Reading the interface of a minibinder against 2-haloacid dehalogenase

The starting design is a 64-residue minibinder that lays its second and third helices against a largely helical face of 2-haloacid dehalogenase. All structures and binding effects here are computed, not measured.

Target sequence: MIDVLVLDVNETLTDMEPLRDGFEEVGLPRHGLDVWFAEILRDGFALTAVGEYVAFRDLAAGLLEERLVAAGIEPSDEKVTTVLSGFTRLPLHADVEPGLRRIHEAGIRIVTLTNGAAAMSENVFRNGGILPLLEHRLDVSVPRRWKPHPDAYRHAAEVCGVPVERMALAAVHPWDIDGAHRAGLQTAYVDRRRTPYPRTFSAPEILVPDFVELAEILQENAK

Starting design: GVLSPEEILRRAEKARKDGDIEELHDLMDHIHDNYKSEDAKETRKRLLAKTFHALMEVGARASQ

A model of the two together, with the target as the first chain:
Amino acid sequence: MIDVLVLDVNETLTDMEPLRDGFEEVGLPRHGLDVWFAEILRDGFALTAVGEYVAFRDLAAGLLEERLVAAGIEPSDEKVTTVLSGFTRLPLHADVEPGLRRIHEAGIRIVTLTNGAAAMSENVFRNGGILPLLEHRLDVSVPRRWKPHPDAYRHAAEVCGVPVERMALAAVHPWDIDGAHRAGLQTAYVDRRRTPYPRTFSAPEILVPDFVELAEILQENAK
Amino acid sequence: GVLSPEEILRRAEKARKDGDIEELHDLMDHIHDNYKSEDAKETRKRLLAKTFHALMEVGARASQ
Repeated sequence: MIDVLVLDVNETLTDMEPLRDGFEEVGLPRHGLDVWFAEILRDGFALTAVGEYVAFRDLAAGLLEERLVAAGIEPSDEKVTTVLSGFTRLPLHADVEPGLRRIHEAGIRIVTLTNGAAAMSENVFRNGGILPLLEHRLDVSVPRRWKPHPDAYRHAAEVCGVPVERMALAAVHPWDIDGAHRAGLQTAYVDRRRTPYPRTFSAPEILVPDFVELAEILQENAK
Repeated sequence: GVLSPEEILRRAEKARKDGDIEELHDLMDHIHDNYKSEDAKETRKRLLAKTFHALMEVGARASQ
């Protein structure tokens, strides 16, 4: 039984493909989005591993400037912002709104927990029709430890006023599933990419293709 | 109507001081929707930079 569903945001709820238009607009190859996002996570994880913290926005900006320089393009705050502001207008995946509405109607509390900046996502959730369903929109700036560090998940438990065992994390990323599991949360892997789940991370308790299927499982489990 | 660049910057600064995240998003949407043309490209970039920095500043304060 769970009282609270904790949602990862980037790629789990949001379709990040439109960020490629920002890359193209500043003269970078569209394919660079994938590596850039992976590098942001890599550096956020690396800093957390040694007890340091840098916000998503700062890592994203610095790494984008490095890519501009490497491409022979003069970096500027305006070019960086062209790309980063795209996070504020991402569409939600089509299953998200109907799935979360059903979960909310079943009496399950819903919050988000992102390594990104919660402020970037408010408009995304408003335009996608889910903002009223979200009790809290959390990021890691308070614990100052990126997911998968247990302090990030414990922050969500503290804010929600429930033990971690009454919470489930839903995410498309195996590293987030594993981190939540190690922190004592239940886990729901949302398999959007249809890639094999890596053996190096803890297996999810729930495996679904989207939030509509997750809603069906959680509705059956709710009392 | 379409807000002038000067009005956008004035409202963004007020929203920054007031901590008004919703207004900052509304201004960014307004810029995206109304400053689309090639002629507006440099103005759009400048306005987005100012409003986005305000959004990030206010978001960081709200989290502290």

On binder helix 2, Glu22, Asp26, Asp29 and Asp33 form salt bridges with the target's Arg89 or Arg126. On helix 3, Phe52 nestles among target Thr81, Leu84, Ser85 and Met120, while His53 hydrogen-bonds to target Arg57 and Asp77. Each mutant is built on and compared with the best design so far, called the template.

1. Glu42Leu/Leu55Ala removes a negative charge near target Glu78 and shortens a leucine resting on target Ala119. Of the two designs, the better predicted binder is the template. Leu42 finds no stable partner and Ala55 only grazes the target, so lost packing may outweigh any relief from repulsion.

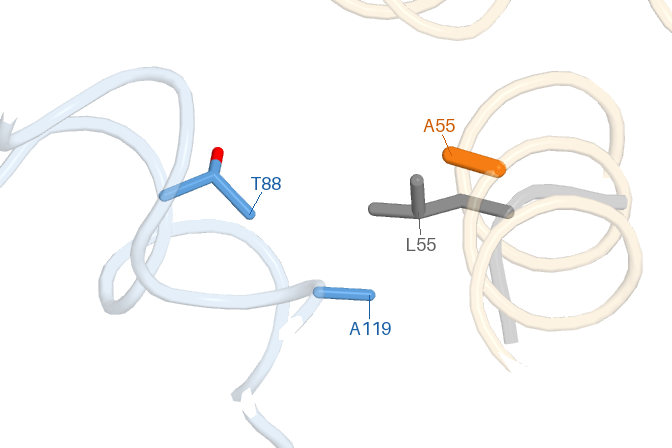
Leu55Ala beside target Thr88 and Ala119, with the old side chain gray, the new one orange and target residues blue. Dashes in these pictures mark polar contacts in a single prediction; a bond that most other predictions lack is treated as absent in the text.

2. Asp29Leu/Phe52Thr replaces an aspartate bonded to target Arg89, Asn123 and Arg126, along with the ring lying against target Leu84 and Met120. The pair greatly weakens predicted binding. No reliable binding arrangement emerges, perhaps because a small, polar threonine cannot fill the ring's place.

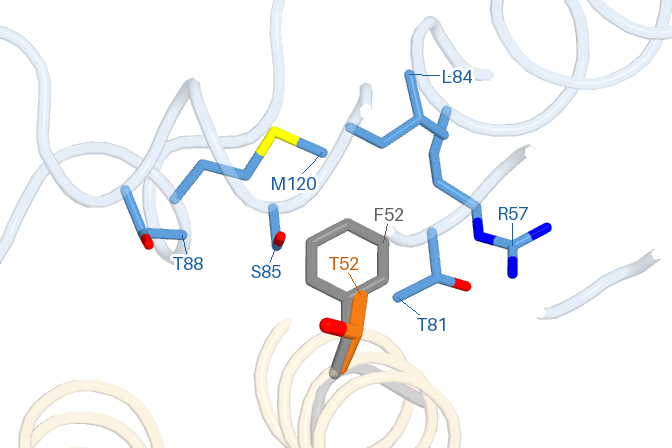
Phe52Thr, overlaid on the template's pose, near target Thr81, Leu84, Ser85 and Met120.

3. Lys45His changes a helix 3 lysine that leans on target Glu78. The substitution boosts predicted affinity, and this mutant becomes the template. His45 hydrogen-bonds to target Glu25 and packs against it and Thr82, while binder Lys41 reaches that glutamate's backbone. The compact ring probably fits here better than a long, flexible lysine.

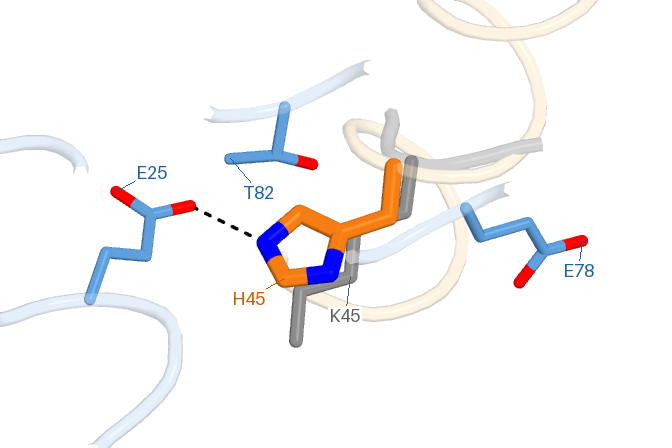
Lys45His with target Glu25, Glu78 and Thr82.

4. Ala49Leu/Leu55Gly enlarges an alanine set against target Glu78 and removes a side chain now just brushing target Thr88 and Ala119. With both, the binder is predicted to bind far less tightly. It cannot be placed with confidence; leucine may crowd the interface, and glycine may loosen helix 3.

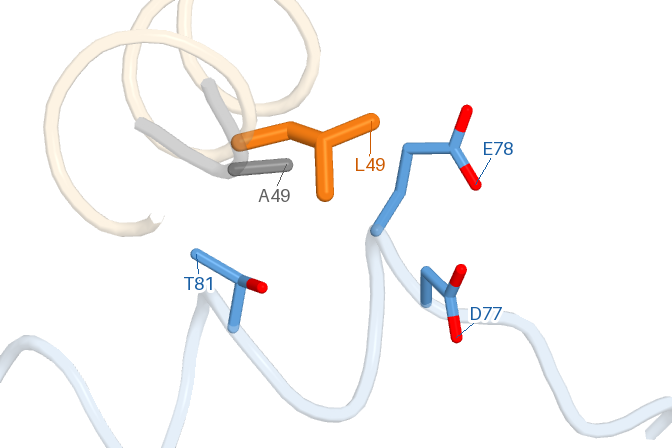
Ala49Leu with target Asp77, Glu78 and Thr81.

5. Asp29Leu/Met56Phe alters the aspartate bonded to target Arg89 and Asn123 and a methionine lying on target Arg57 and Met120. Between template and mutant, the predictions favor the template. Phe56 keeps both neighbors and adds target Ala117, but Leu29 makes little contact, and binder Glu22 and Asp33 lose their salt bridges. The extra packing apparently does not compensate, though neither substitution is tested alone.

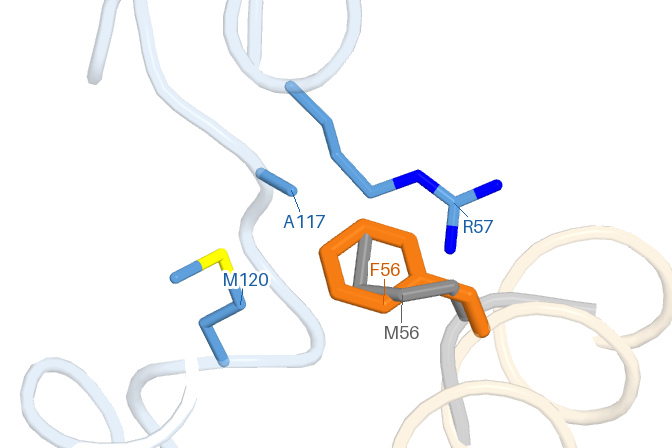
Met56Phe with target Arg57, Ala117 and Met120.

6. Ala49Gly/His53Gln removes the methyl touching target Glu78 and the ring engaging target Arg57, Asp77 and Thr81. This weakens modelled binding. Gly49 only skims the target and Gln53 holds no lasting contact, suggesting that a flexible amide cannot reproduce histidine's hydrogen-bond geometry here.

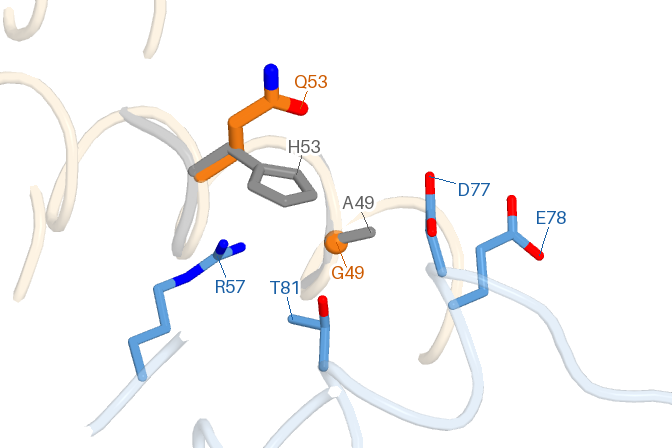
Ala49Gly/His53Gln with target Arg57, Asp77, Glu78 and Thr81.

7. Glu22Asp/Asp26Val changes two helix 2 acids paired with target Arg126. The substitutions compromise computed affinity. Asp22 keeps its salt bridge but sits near target Glu122, and Val26 has no steady partner. Repulsion between the acids may contribute, as may valine's modest helix propensity.

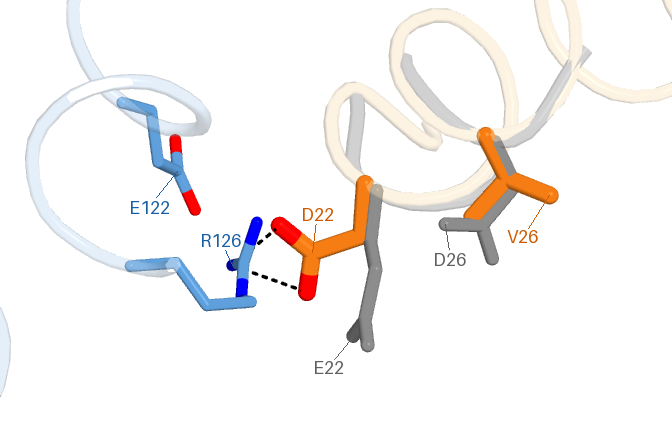
Glu22Asp/Asp26Val with target Glu122 and Arg126.

8. Arg46Asn/Phe52Asp replaces an arginine that scarcely reaches target Glu78 and the ring seated by target Leu84 and Met120. This mutant is expected to bind much less tightly. No dependable complex is modelled. As with threonine, losing the ring is the likely cause, here compounded by putting a charge against nonpolar side chains.

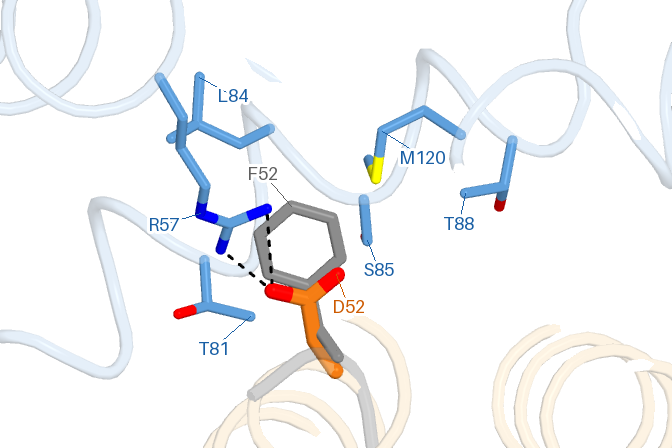
Phe52Asp with target Thr81, Leu84, Ser85 and Met120.

9. Asp26Pro/His53Tyr exchanges an acid paired with target Arg126 and the histidine bonded to target Arg57 and Asp77. Of the two designs, the template is the stronger computed binder. Neither new residue makes a stable contact, and binder His25 and Met28 leave target Thr88. Proline, which lacks a backbone amide hydrogen, may distort helix 2.

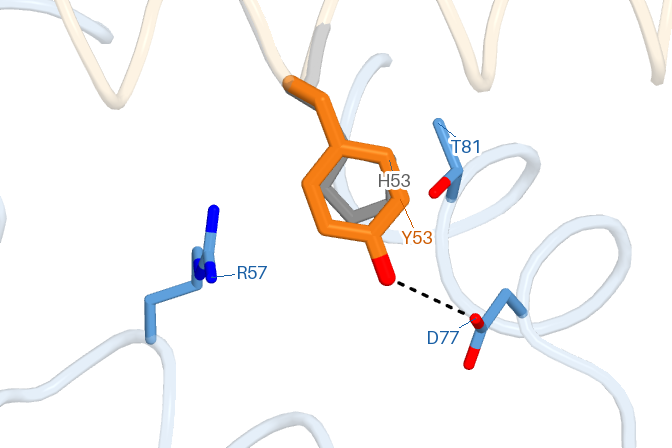
His53Tyr with target Arg57, Asp77 and Thr81.

10. His32Phe swaps the helix 2 ring lying on target Arg89 for a nonpolar one. It leaves predicted binding essentially unchanged and is not kept. Phe32 still covers that arginine and adds target Ser85, suggesting that either flat ring can serve.

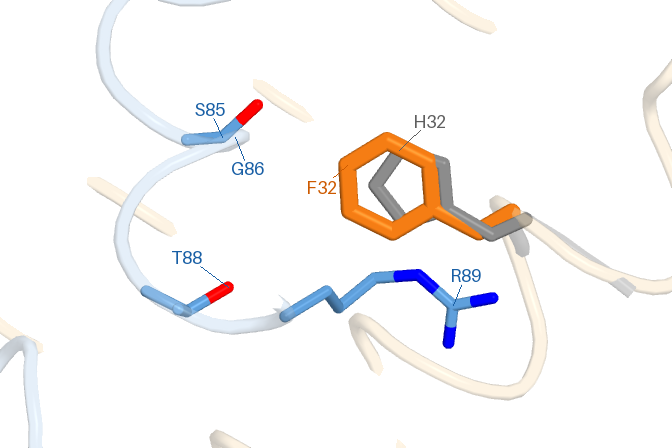
His32Phe with target Ser85, Gly86, Thr88 and Arg89.

11. Ala49Ser adds a hydroxyl to the side chain touching target Glu78. The substitution spares predicted affinity without improving it, so the template stays. Ser49 retains that packing and hydrogen-bonds to target Asp77, a gain that may only repay the cost of shedding water.

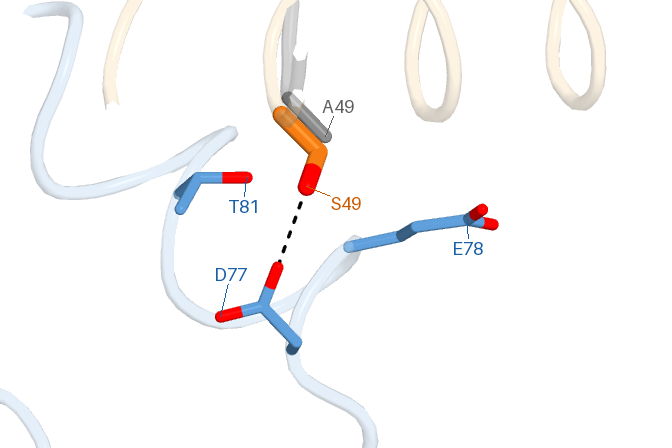
Ala49Ser with target Asp77, Glu78 and Thr81.

12. Glu22Lys/Ser63Gln reverses a charge paired with target Arg126 and lengthens a serine now only skimming target Asp139, Ser141 and Val142. With these, the binder is predicted to bind far more tightly, and both enter the template. Gln63 hydrogen-bonds to the backbone of target Arg137 and Asp139 and packs against Leu138 and Asp139. Lys22 rests on target Arg126, which loses its salt bridges to binder positions 22 and 26. Glutamine's reach to the target strand plausibly helps, and lysine may suit nearby target Glu122, but their shares cannot be separated.

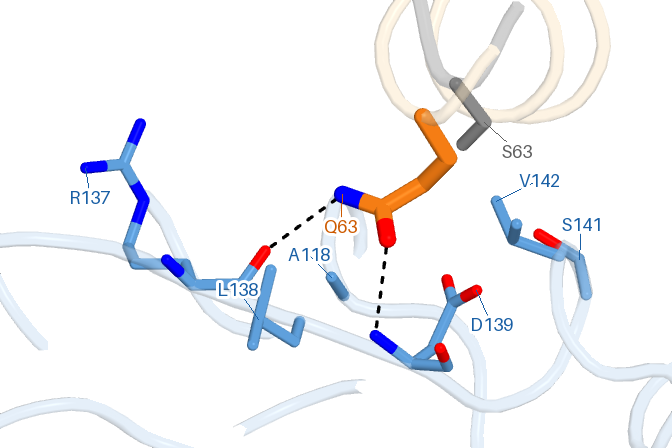
Ser63Gln with target Arg137, Leu138, Asp139 and Ser141.

13. Gly59Ile puts a branched side chain where helix 3 just meets target Ala119. Of the pair, the template is the better modelled binder. Ile59 presses on that alanine, but binder Ile21, Met28 and Leu55 each lose a contact, as though the added bulk props the surfaces apart.

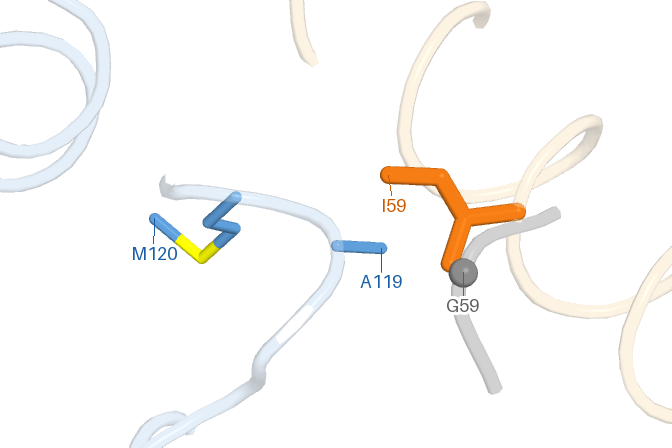
Gly59Ile with target Ala119 and Met120.

14. Met28Leu/Asp29Leu replaces a methionine lying on target Ser85 and Thr88 and the aspartate bonded to target Arg89 and Asn123. The pair strengthens predicted binding and is carried forward. Leu28 keeps target Thr88, which binder Phe52 now also reaches, while Leu29 makes only glancing contact. Target Arg89 loses its salt bridges but gains a hydrogen bond with binder His32. Since Asp29Leu also appears in two weaker mutants, the accompanying changes probably matter, perhaps by letting the helices settle differently.

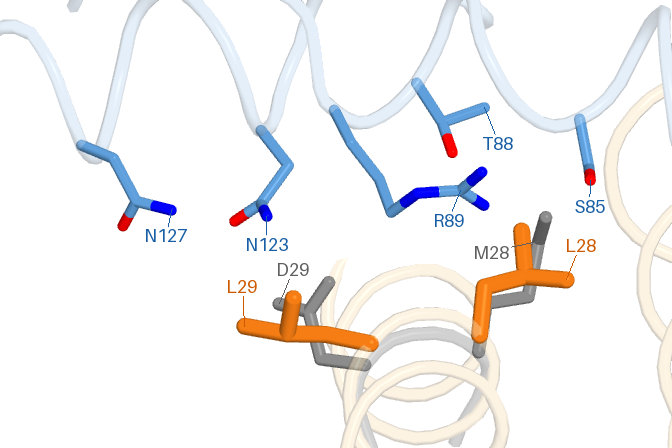
Met28Leu/Asp29Leu with target Ser85, Thr88, Arg89 and Asn123.

15. His53Tyr/Gln63Ala changes the histidine bonded to target Arg57 and Asp77 and the glutamine holding the target strand. The substitutions compromise expected affinity. Tyr53 keeps target Asp77 and Thr81 but loses Arg57, and Ala63 merely brushes target Ser141 and Val142. Missing hydrogen bonds at either site could be responsible.

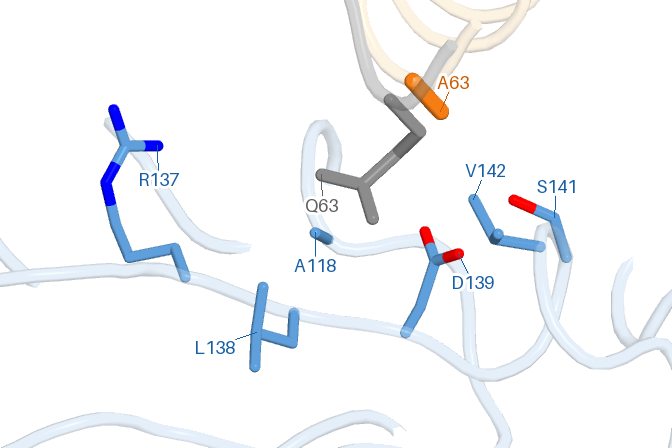
Gln63Ala with target Arg137, Asp139, Ser141 and Val142.

16. Arg44Met/Gln63Ile puts nonpolar side chains in place of an arginine paired with target Glu25 and the same strand-binding glutamine. The binder is then computed to bind less tightly. Met44 hardly reaches the glutamate, and binder Lys41 loses its bond there. Ile63 packs against target Asp139 and Val142, which seems a poor trade for the polar contacts.

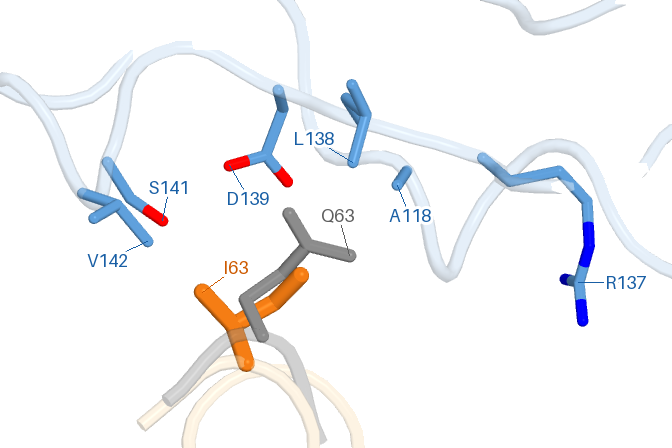
Gln63Ile with target Arg137, Leu138, Asp139 and Val142.

17. Leu28Met/His32Asn changes the leucine on target Thr88 and the histidine that covers and hydrogen-bonds to target Arg89. Of template and mutant, the better predicted binder is the template. Met28 regains target Ser85, while Asn32 touches the arginine without a hydrogen bond. Losing the ring, restoring a more flexible methionine, or both may explain the result.

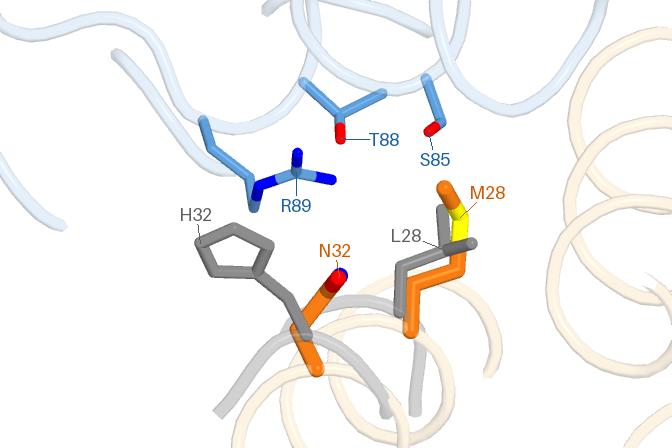
Leu28Met/His32Asn with target Ser85, Thr88 and Arg89.

The best design overall is mutant 14, which carries Glu22Lys/Met28Leu/Asp29Leu/Lys45His/Ser63Gln. Its interface is confidently modelled, and it is predicted to bind far better than the starting design.

Final design: GVLSPEEILRRAEKARKDGDIKELHDLLLHIHDNYKSEDAKETRHRLLAKTFHALMEVGARAQQ

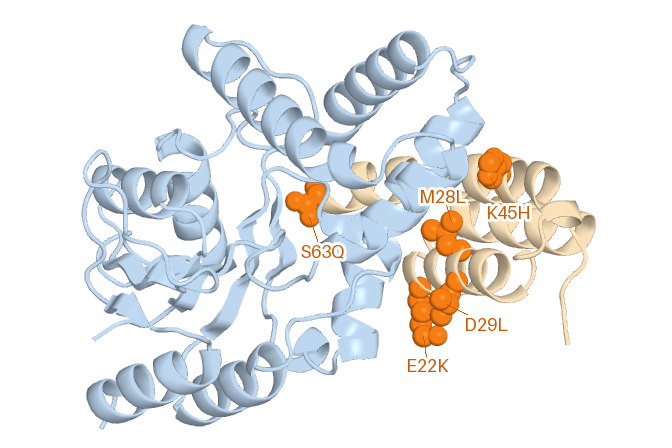
The whole final complex, with the target pale blue, the binder pale orange and side chains that differ from the start as orange spheres.

Against this target, the predictions favor a helix 3 with an aromatic Phe52 on the patch around target Leu84 and Met120, supported by well-placed polar groups. These are Arg44 and His45 at target Glu25, His53 between target Arg57 and Asp77, and Gln63 reaching the backbone of target Arg137 and Asp139. On helix 2, they favor leucine at 28 against target Thr88 and a flat ring at 32 against target Arg89. Acids at binder positions 22 and 29 appear dispensable despite their salt bridges. Most of these preferences come from paired substitutions, and only His45 shows a gain on its own.

The predictions also favor keeping binder positions 49 and 59 small, with alanine or serine at the first and glycine at the second. They argue against trimming Leu55, putting proline into helix 2 and, especially, exchanging Phe52 for a small polar or charged residue.